The target is a PqqD family protein from Hoeflea.

Target sequence: MTLDPQSRFKLSDKATFRSVGDNGVILNTATGQIYSCNSTAEAFLRHMDGHRDLGETADAVCGEFDIEREVLLSDLEELLTYLQSEGVLDHIDAEH

Starting antibody Fv, numbered sequentially along each chain: VH: EVKLEESGGGLVQPGGSMKLSCATSGFTFEDRNMDWVRQSPEKGLEWVAEIQTKENNYATYYAESVKGRFTISRDDSKRRVYLQMNTLRAEDTGIYYCTGNFQFIPALAYWGQGTLVTVSA VL: DVVMTQTPLSLPVSLGNQASISCRSSQSLLDSYGSNYLHWYLQKPGQSPKLLIYKASNRASGVPDRFSGSGSGTDFTLKISRVEAEDLGVYFCSQSLQYPYTFGSGTKLEIK

The two are predicted to dock like this:
Amino acid sequence: MTLDPQSRFKLSDKATFRSVGDNGVILNTATGQIYSCNSTAEAFLRHMDGHRDLGETADAVCGEFDIEREVLLSDLEELLTYLQSEGVLDHIDAEH
Amino acid sequence: EVKLEESGGGLVQPGGSMKLSCATSGFTFEDRNMDWVRQSPEKGLEWVAEIQTKENNYATYYAESVKGRFTISRDDSKRRVYLQMNTLRAEDTGIYYCTGNFQFIPALAYWGQGTLVTVSA
Amino acid sequence: DVVMTQTPLSLPVSLGNQASISCRSSQSLLDSYGSNYLHWYLQKPGQSPKLLIYKASNRASGVPDRFSGSGSGTDFTLKISRVEAEDLGVYFCSQSLQYPYTFGSGTKLEIK
């Protein structure tokens, strides 16, 4: 199954994010590795605050871009999986 | 669901022209580099051209074998990419695929089904 | 241009056994940020290529974990831990570090 829209994500405490123009840049401070991404991904990461779930974050991005919510969510799945596998993004458990 | 659907292929004589079209859906098209790749029995998979995003001024890149003869273009409002092919040669024969990148890697992540171009007298 | 050399060109394998495919590049595929721009594709009979592995070791969505990629710089390997009938087809490596993007000649996986 793809990611649940009620999932929440945050940057690892070993990662920092900055907007550079319309794009995004993440630095893994533990490895020094740099990751870049395109404008819709930048907007998603900028709106990802640890409190909004995936669906709420996508809604915020759809306020900036003319894209269907479900298209955006499907498209971001690969990015989120990649960043999680690189240790720069953490899935936040819904339990507690 | 990501979809890339090529059209416009067919039979053409050497020296002729043809325009391929690729309709896309299911991903954020506007911020993606888009490419054409062709496949033939003799040369295998061969990258042909790339067009970048509006942010990068729609910069274009071409394989040396097609430079000056082929023009890649895009229409962001229609989510389409095109390949205008002029002065066609027998060596241009092959299946032409429309491809798109992930948001974060210049990898040919999404592929259409391909359209056959045959250049023969 | 970066030349991509695959070995073997044909790989017969029994179902359930491991398969291993090698890809060498004529130049390093490692960028200045430590990423390898080496990708693996599978073209099943009658289909277009599909991305399996990107940046040497990352599985694309929906790709089973029996597929794994490894290597860095100029030497890369794709492994299939337990070959299934659906894995039949031609495997290509490619590089996207520099234009023109280039592909290996392919490795045909044959179930035997």

Nothing was tested at the bench, and all structures and binding outcomes here are computed predictions.

Step 1 was heavy-chain F104L, and the modelled interaction got much weaker than that of the starting design, the initial reference. The CDR-H3 phenylalanine had rested against target C37, E78, L79 and Y82. Leucine is also hydrophobic but smaller, and may have filled this patch poorly here, though the variant could not be reliably placed.

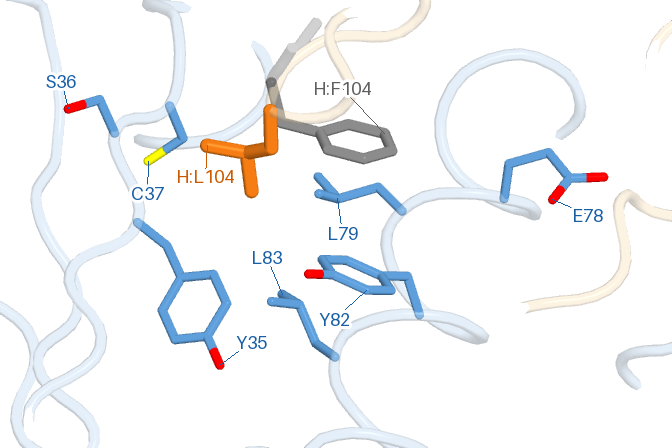
Heavy-chain F104L near target C37, E78, L79 and Y82, with the old side chain gray, the new one orange and target residues blue. Only one of the repeated predictions is pictured each time, with dashes for its possible hydrogen bonds; the description keeps to bonds found in a majority of the models.

Heavy-chain F102Q, in step 2, was strongly disfavored by the calculation. This CDR-H3 ring had lain against target E78, and with glutamine the binding position became uncertain. A flexible amide is probably a poor substitute for a broad, rigid surface.

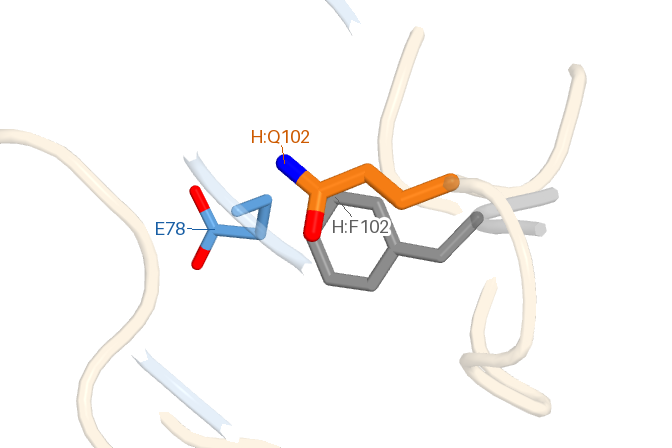
Heavy-chain F102Q overlaid on the reference pose, beside target E78.

Step 3 combined heavy-chain F102G with light-chain S35V and Y54R, and came out far behind in the prediction. It removed the rings lying against target E78 and Y82, while the CDR-L1 serine had only grazed target Q33. Lost aromatic packing is a plausible cause, but no dependable complex emerged and the swaps cannot be separated.

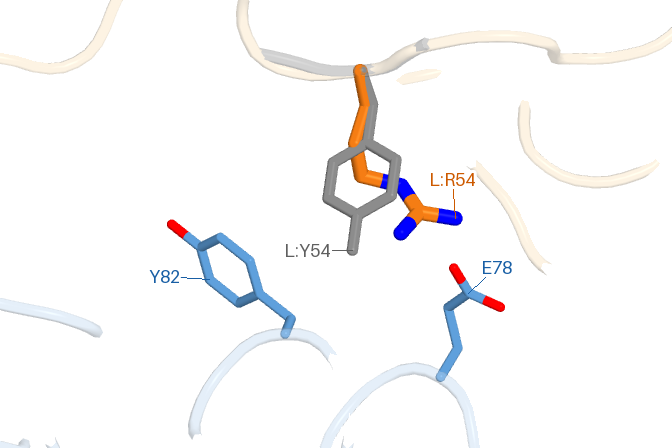
Light-chain Y54R overlaid on the reference pose, near target E78 and Y82.

With heavy-chain D31S, step 4 underperformed in silico. The CDR-H1 aspartate had hydrogen-bonded to both the side chain and backbone of target T40, and through its own backbone to target N38. The variant's placement was unclear, but serine is shorter and uncharged, and probably could not sustain that network.

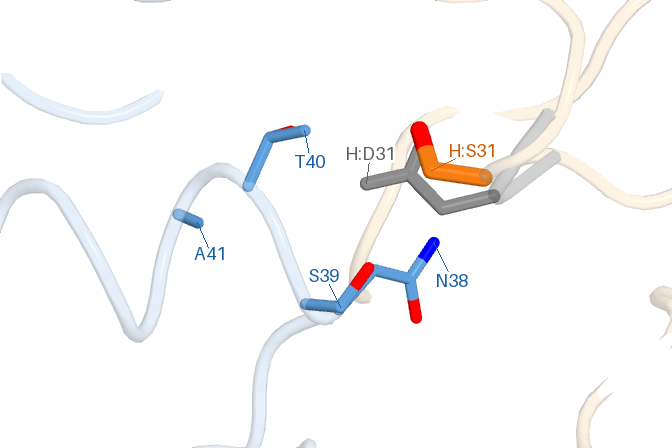
Heavy-chain D31S overlaid on the reference pose, near target N38, S39 and T40.

Step 5 tried heavy-chain R32H, and the modelled interaction weakened sharply. The CDR-H1 arginine had formed a salt bridge with target D75. Histidine has less reach and is mostly neutral, which may be why the model found no convincing arrangement.

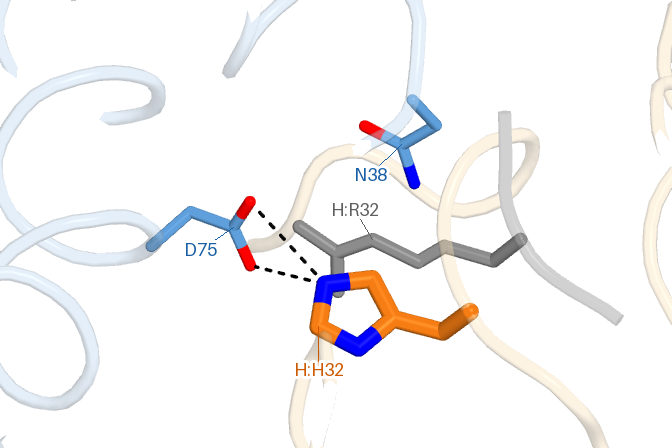
Heavy-chain R32H near target N38 and D75.

The calculation heavily disfavored heavy-chain D31Y in step 6. As with serine, no trustworthy complex replaced the one in which aspartate bonded to target N38 and T40. Since a small and a large hydroxyl-bearing residue both lost ground, the site seems to prefer a compact carboxylate.

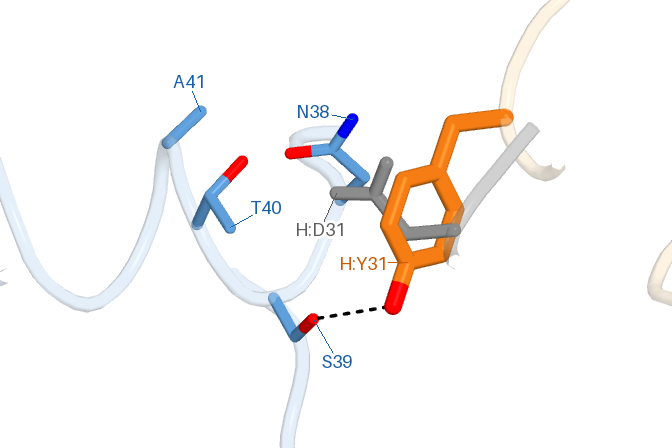
Heavy-chain D31Y near target N38, S39, T40 and A41.

Step 7 brought together heavy-chain F27M and Y110D with light-chain A60N, and fell far behind in the prediction. The original residues had only brushed the target, at V71, D75 and E78, so lost contacts explain little, and the variant's position was unresolved. A new negative charge near target D75, or disturbed loop support, could be responsible.

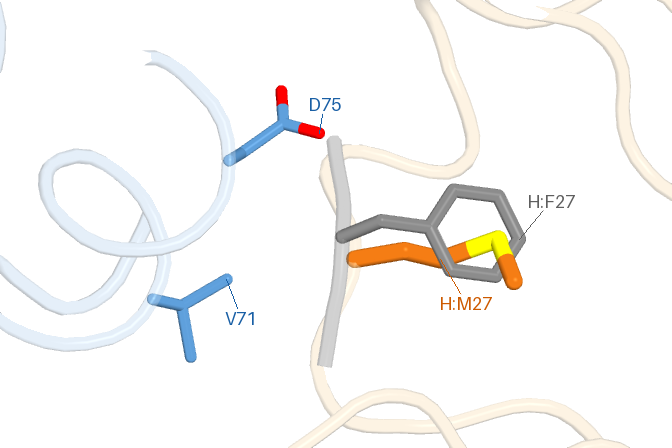
Heavy-chain F27M overlaid on the reference pose, near target V71 and D75.

In step 8, heavy-chain T28F made the modelled interaction stronger and became the reference. The CDR-H1 threonine had hydrogen-bonded to target T40 and D75 and lain against T40 and I67. Phenylalanine gave up the T40 bond, held target D75 through its backbone, and extended the packing to target F65. Covering more of this nonpolar patch probably outweighed the lost hydroxyl. Elsewhere, heavy-chain D31 gained a hydrogen bond to target N38 and heavy-chain R79 gained one to the backbone of target D66, while heavy-chain Q103 lost a backbone bond to N38.

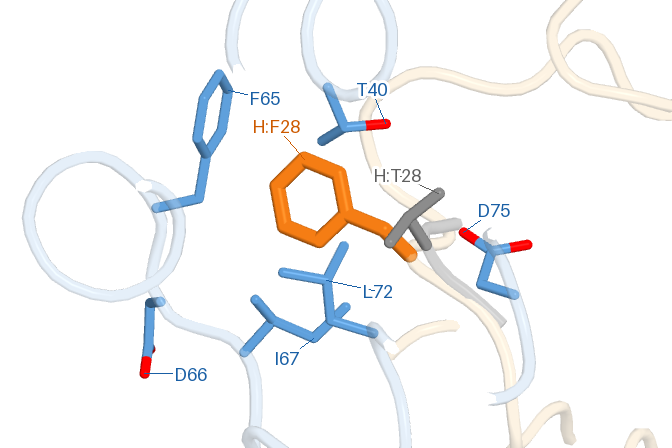
Heavy-chain T28F among target T40, F65, I67 and D75.

Step 9 repeated heavy-chain F102Q on the new reference, and it again underperformed badly in silico. Glutamine still touched target E78, but heavy-chain F104 left that residue and gained target Y35, S36 and L83, and light-chain N58 lost target Y82. The ring at heavy-chain 102 may therefore help position its loop as well as meet the target.

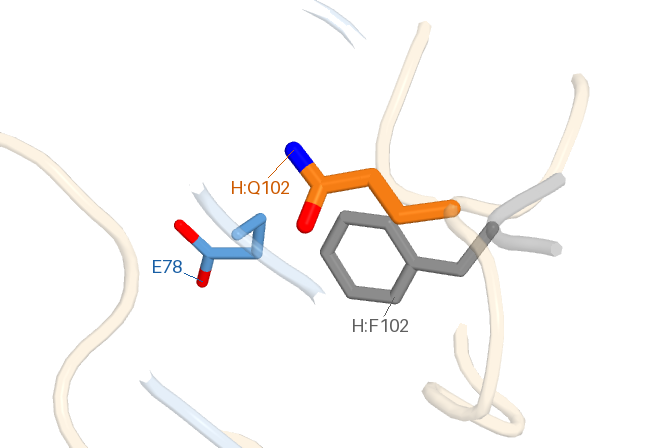
Heavy-chain F102Q beside target E78.

Heavy-chain E55M came out behind in the prediction at step 10. The CDR-H2 glutamate had sat close to target D22, a like charge, and methionine kept the contact without the repulsion. That would ordinarily help, so the contacts do not explain the result.

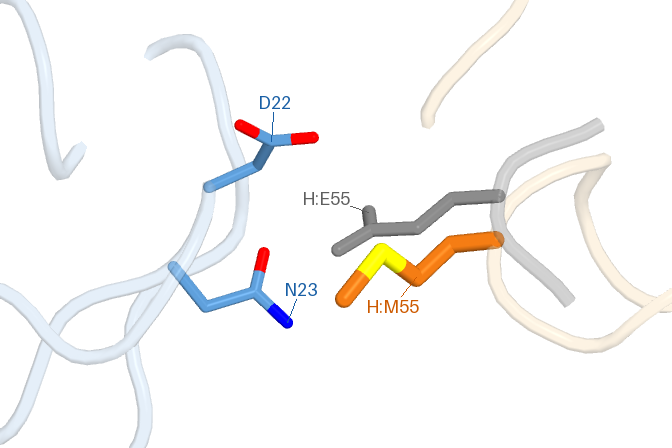
Heavy-chain E55M near target D22 and N23.

Step 11 joined heavy-chain F27Y and F104L with light-chain G34K, a set the calculation disfavored. Leucine kept target L79 and Y82, lost E78 and added C37 and L83, while heavy-chain I105 came against target Y82. The new tyrosine and lysine remained at the fringe of the interface. Leucine could evidently be accommodated in this model, and no single swap can be blamed.

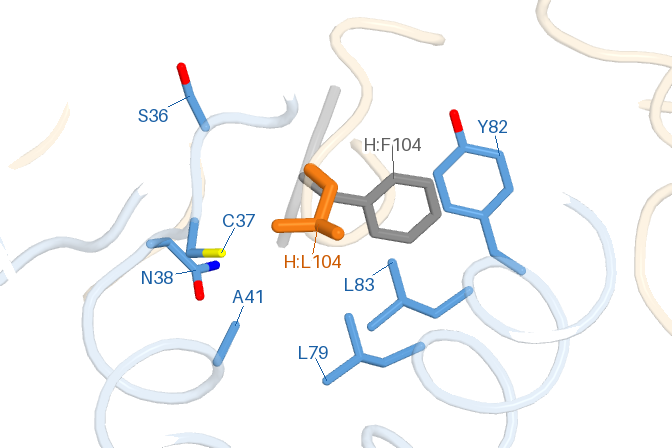
Heavy-chain F104L among target C37, L79, Y82 and L83.

The modelled interaction became far weaker with heavy-chain F28I in step 12. Phenylalanine had spanned target T40, F65 and I67, whereas the isoleucine variant had no well-defined placement. Isoleucine, like the original threonine, is shorter and branches near the backbone, suggesting that this patch rewards a ring's reach and shape beyond hydrophobicity alone.

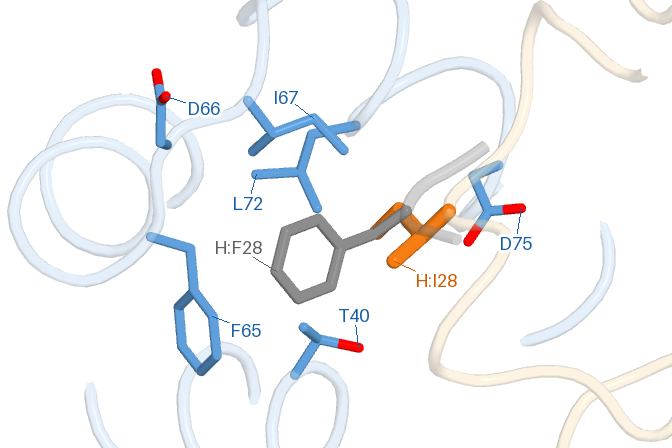
Heavy-chain F28I near target T40, F65 and I67.

Step 13, heavy-chain G26P, finished a long way behind in the prediction. The glycine had only skimmed target V71, too little to account for the model failing to settle on a complex. Proline restricts the backbone and may have distorted the start of CDR-H1.

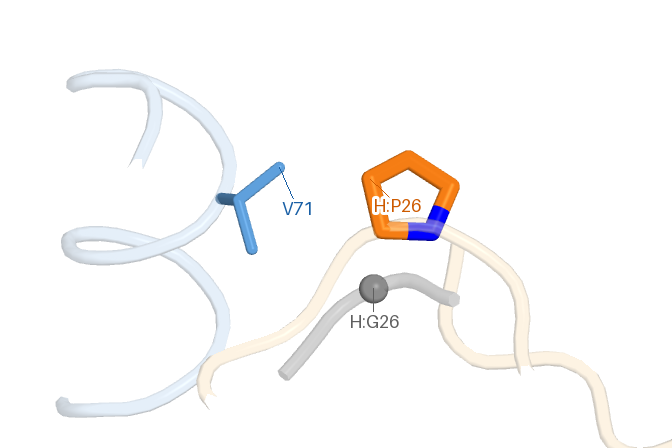
Heavy-chain G26P overlaid on the reference pose, near target V71.

Step 14 combined heavy-chain E55M, F104L and A107I, outperformed the reference in silico and replaced it. Methionine lay against target N23 and N38, where glutamate had faced D22. Leucine kept target L79 and traded E78 and Y82 for C37 and N38, while position 107 made no lasting target contact before or after. Heavy-chain R32 added a salt bridge to target E78. Heavy-chain D31 lost its hydrogen bonds to target N38 but gained packing and a backbone partner at S39, and heavy-chain Q103 stopped resting on N38.

E55M and F104L had each lost ground alone, although F104L was tried singly only on the starting design. Isoleucine may have reshaped CDR-H3 to suit them, but A107I was never isolated, so the gain belongs to the combination.

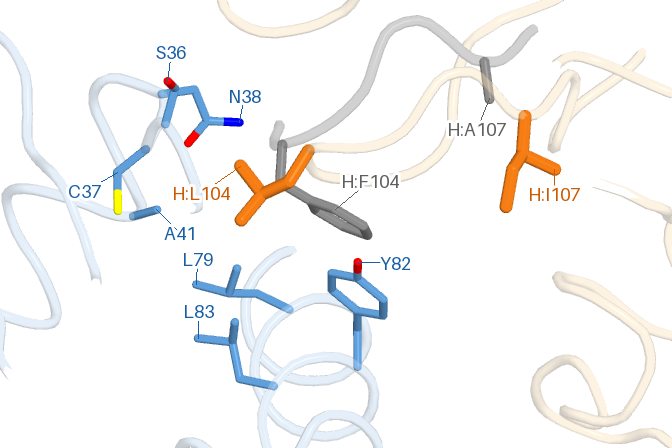
Heavy-chain F104L and A107I, with target C37, N38, L79 and Y82.

Heavy-chain G26E, F28N and D31V together made step 15, which the calculation disfavored by a wide margin. The swaps put an acid near target D75, removed the ring from target F65 and I67, and took away the carboxylate bonded to target S39 and T40. Any of these could have hurt, and the model offered no reliable complex to distinguish them.

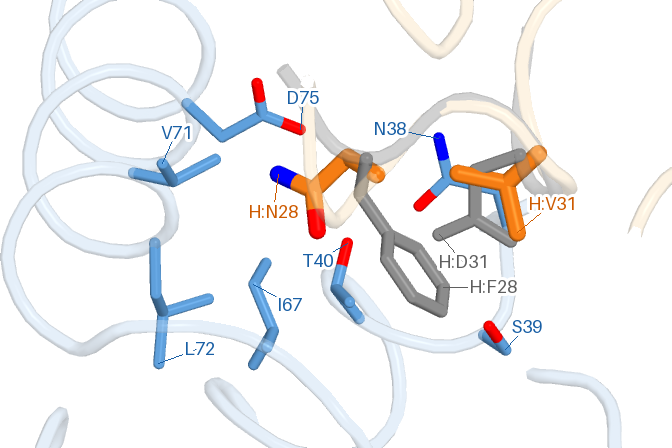
Heavy-chain F28N and D31V overlaid on the reference pose, near target S39, T40, I67 and D75.

In step 16, heavy-chain N101Q made the modelled interaction much stronger and was carried forward. Neither asparagine nor glutamine at this CDR-H3 position touched the target consistently, but nearby heavy-chain Q103 gained a hydrogen bond to target E78. The extra methylene probably acted indirectly by adjusting the loop, though the contacts only partly explain so large a gain.

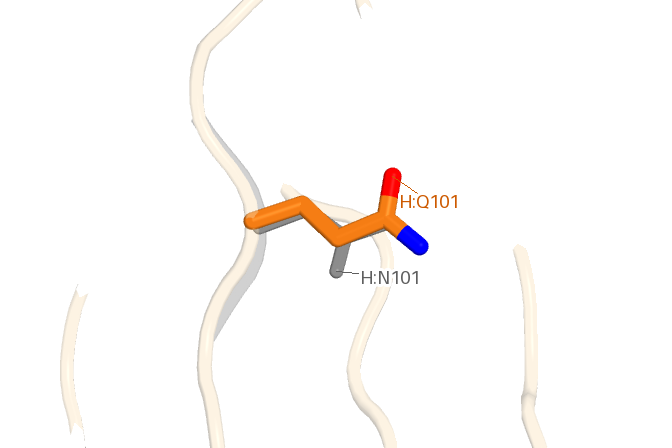
Heavy-chain N101Q, with no target residue close enough to be drawn.

The best design overall carried heavy-chain T28F, E55M, N101Q, F104L and A107I with the light chain unchanged. It came out far ahead of the start in the prediction, with a confidently modelled interface.

Its sequence: VH: EVKLEESGGGLVQPGGSMKLSCATSGFFFEDRNMDWVRQSPEKGLEWVAEIQTKMNNYATYYAESVKGRFTISRDDSKRRVYLQMNTLRAEDTGIYYCTGQFQLIPILAYWGQGTLVTVSA VL: DVVMTQTPLSLPVSLGNQASISCRSSQSLLDSYGSNYLHWYLQKPGQSPKLLIYKASNRASGVPDRFSGSGSGTDFTLKISRVEAEDLGVYFCSQSLQYPYTFGSGTKLEIK

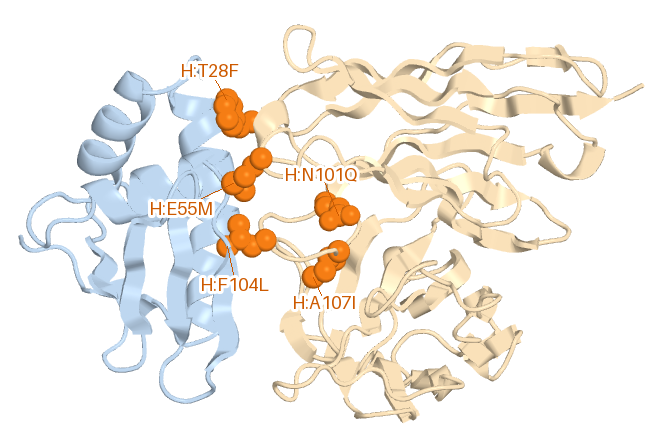
The whole final complex, with the target pale blue, the binder pale orange and side chains differing from the start as orange spheres.

Against this target, the predictions favored a CDR-H1 with an aromatic ring at heavy-chain 28 for target T40, F65 and I67, aspartate at 31 for target S39 and T40, and arginine at 32 for the acidic target pair D75 and E78. In CDR-H3 they favored phenylalanine at 102 against target E78, and glutamine at 101, apparently as loop support. The best model also had heavy-chain Q103 and Y110 hydrogen-bonding to target E78, and hydrophobic heavy-chain L104 and I105 covering target C37, L79 and Y82. Light-chain Y33 lay against target G32 and Q33, and light-chain K55 paired with target E86, though neither was varied.

The calculations argued against replacing the rings at heavy-chain 28 and 102, removing the charges at 31 and 32, or putting proline at 26. Heavy-chain M55 and L104 were favored only together and alongside I107, so they are best kept as a set.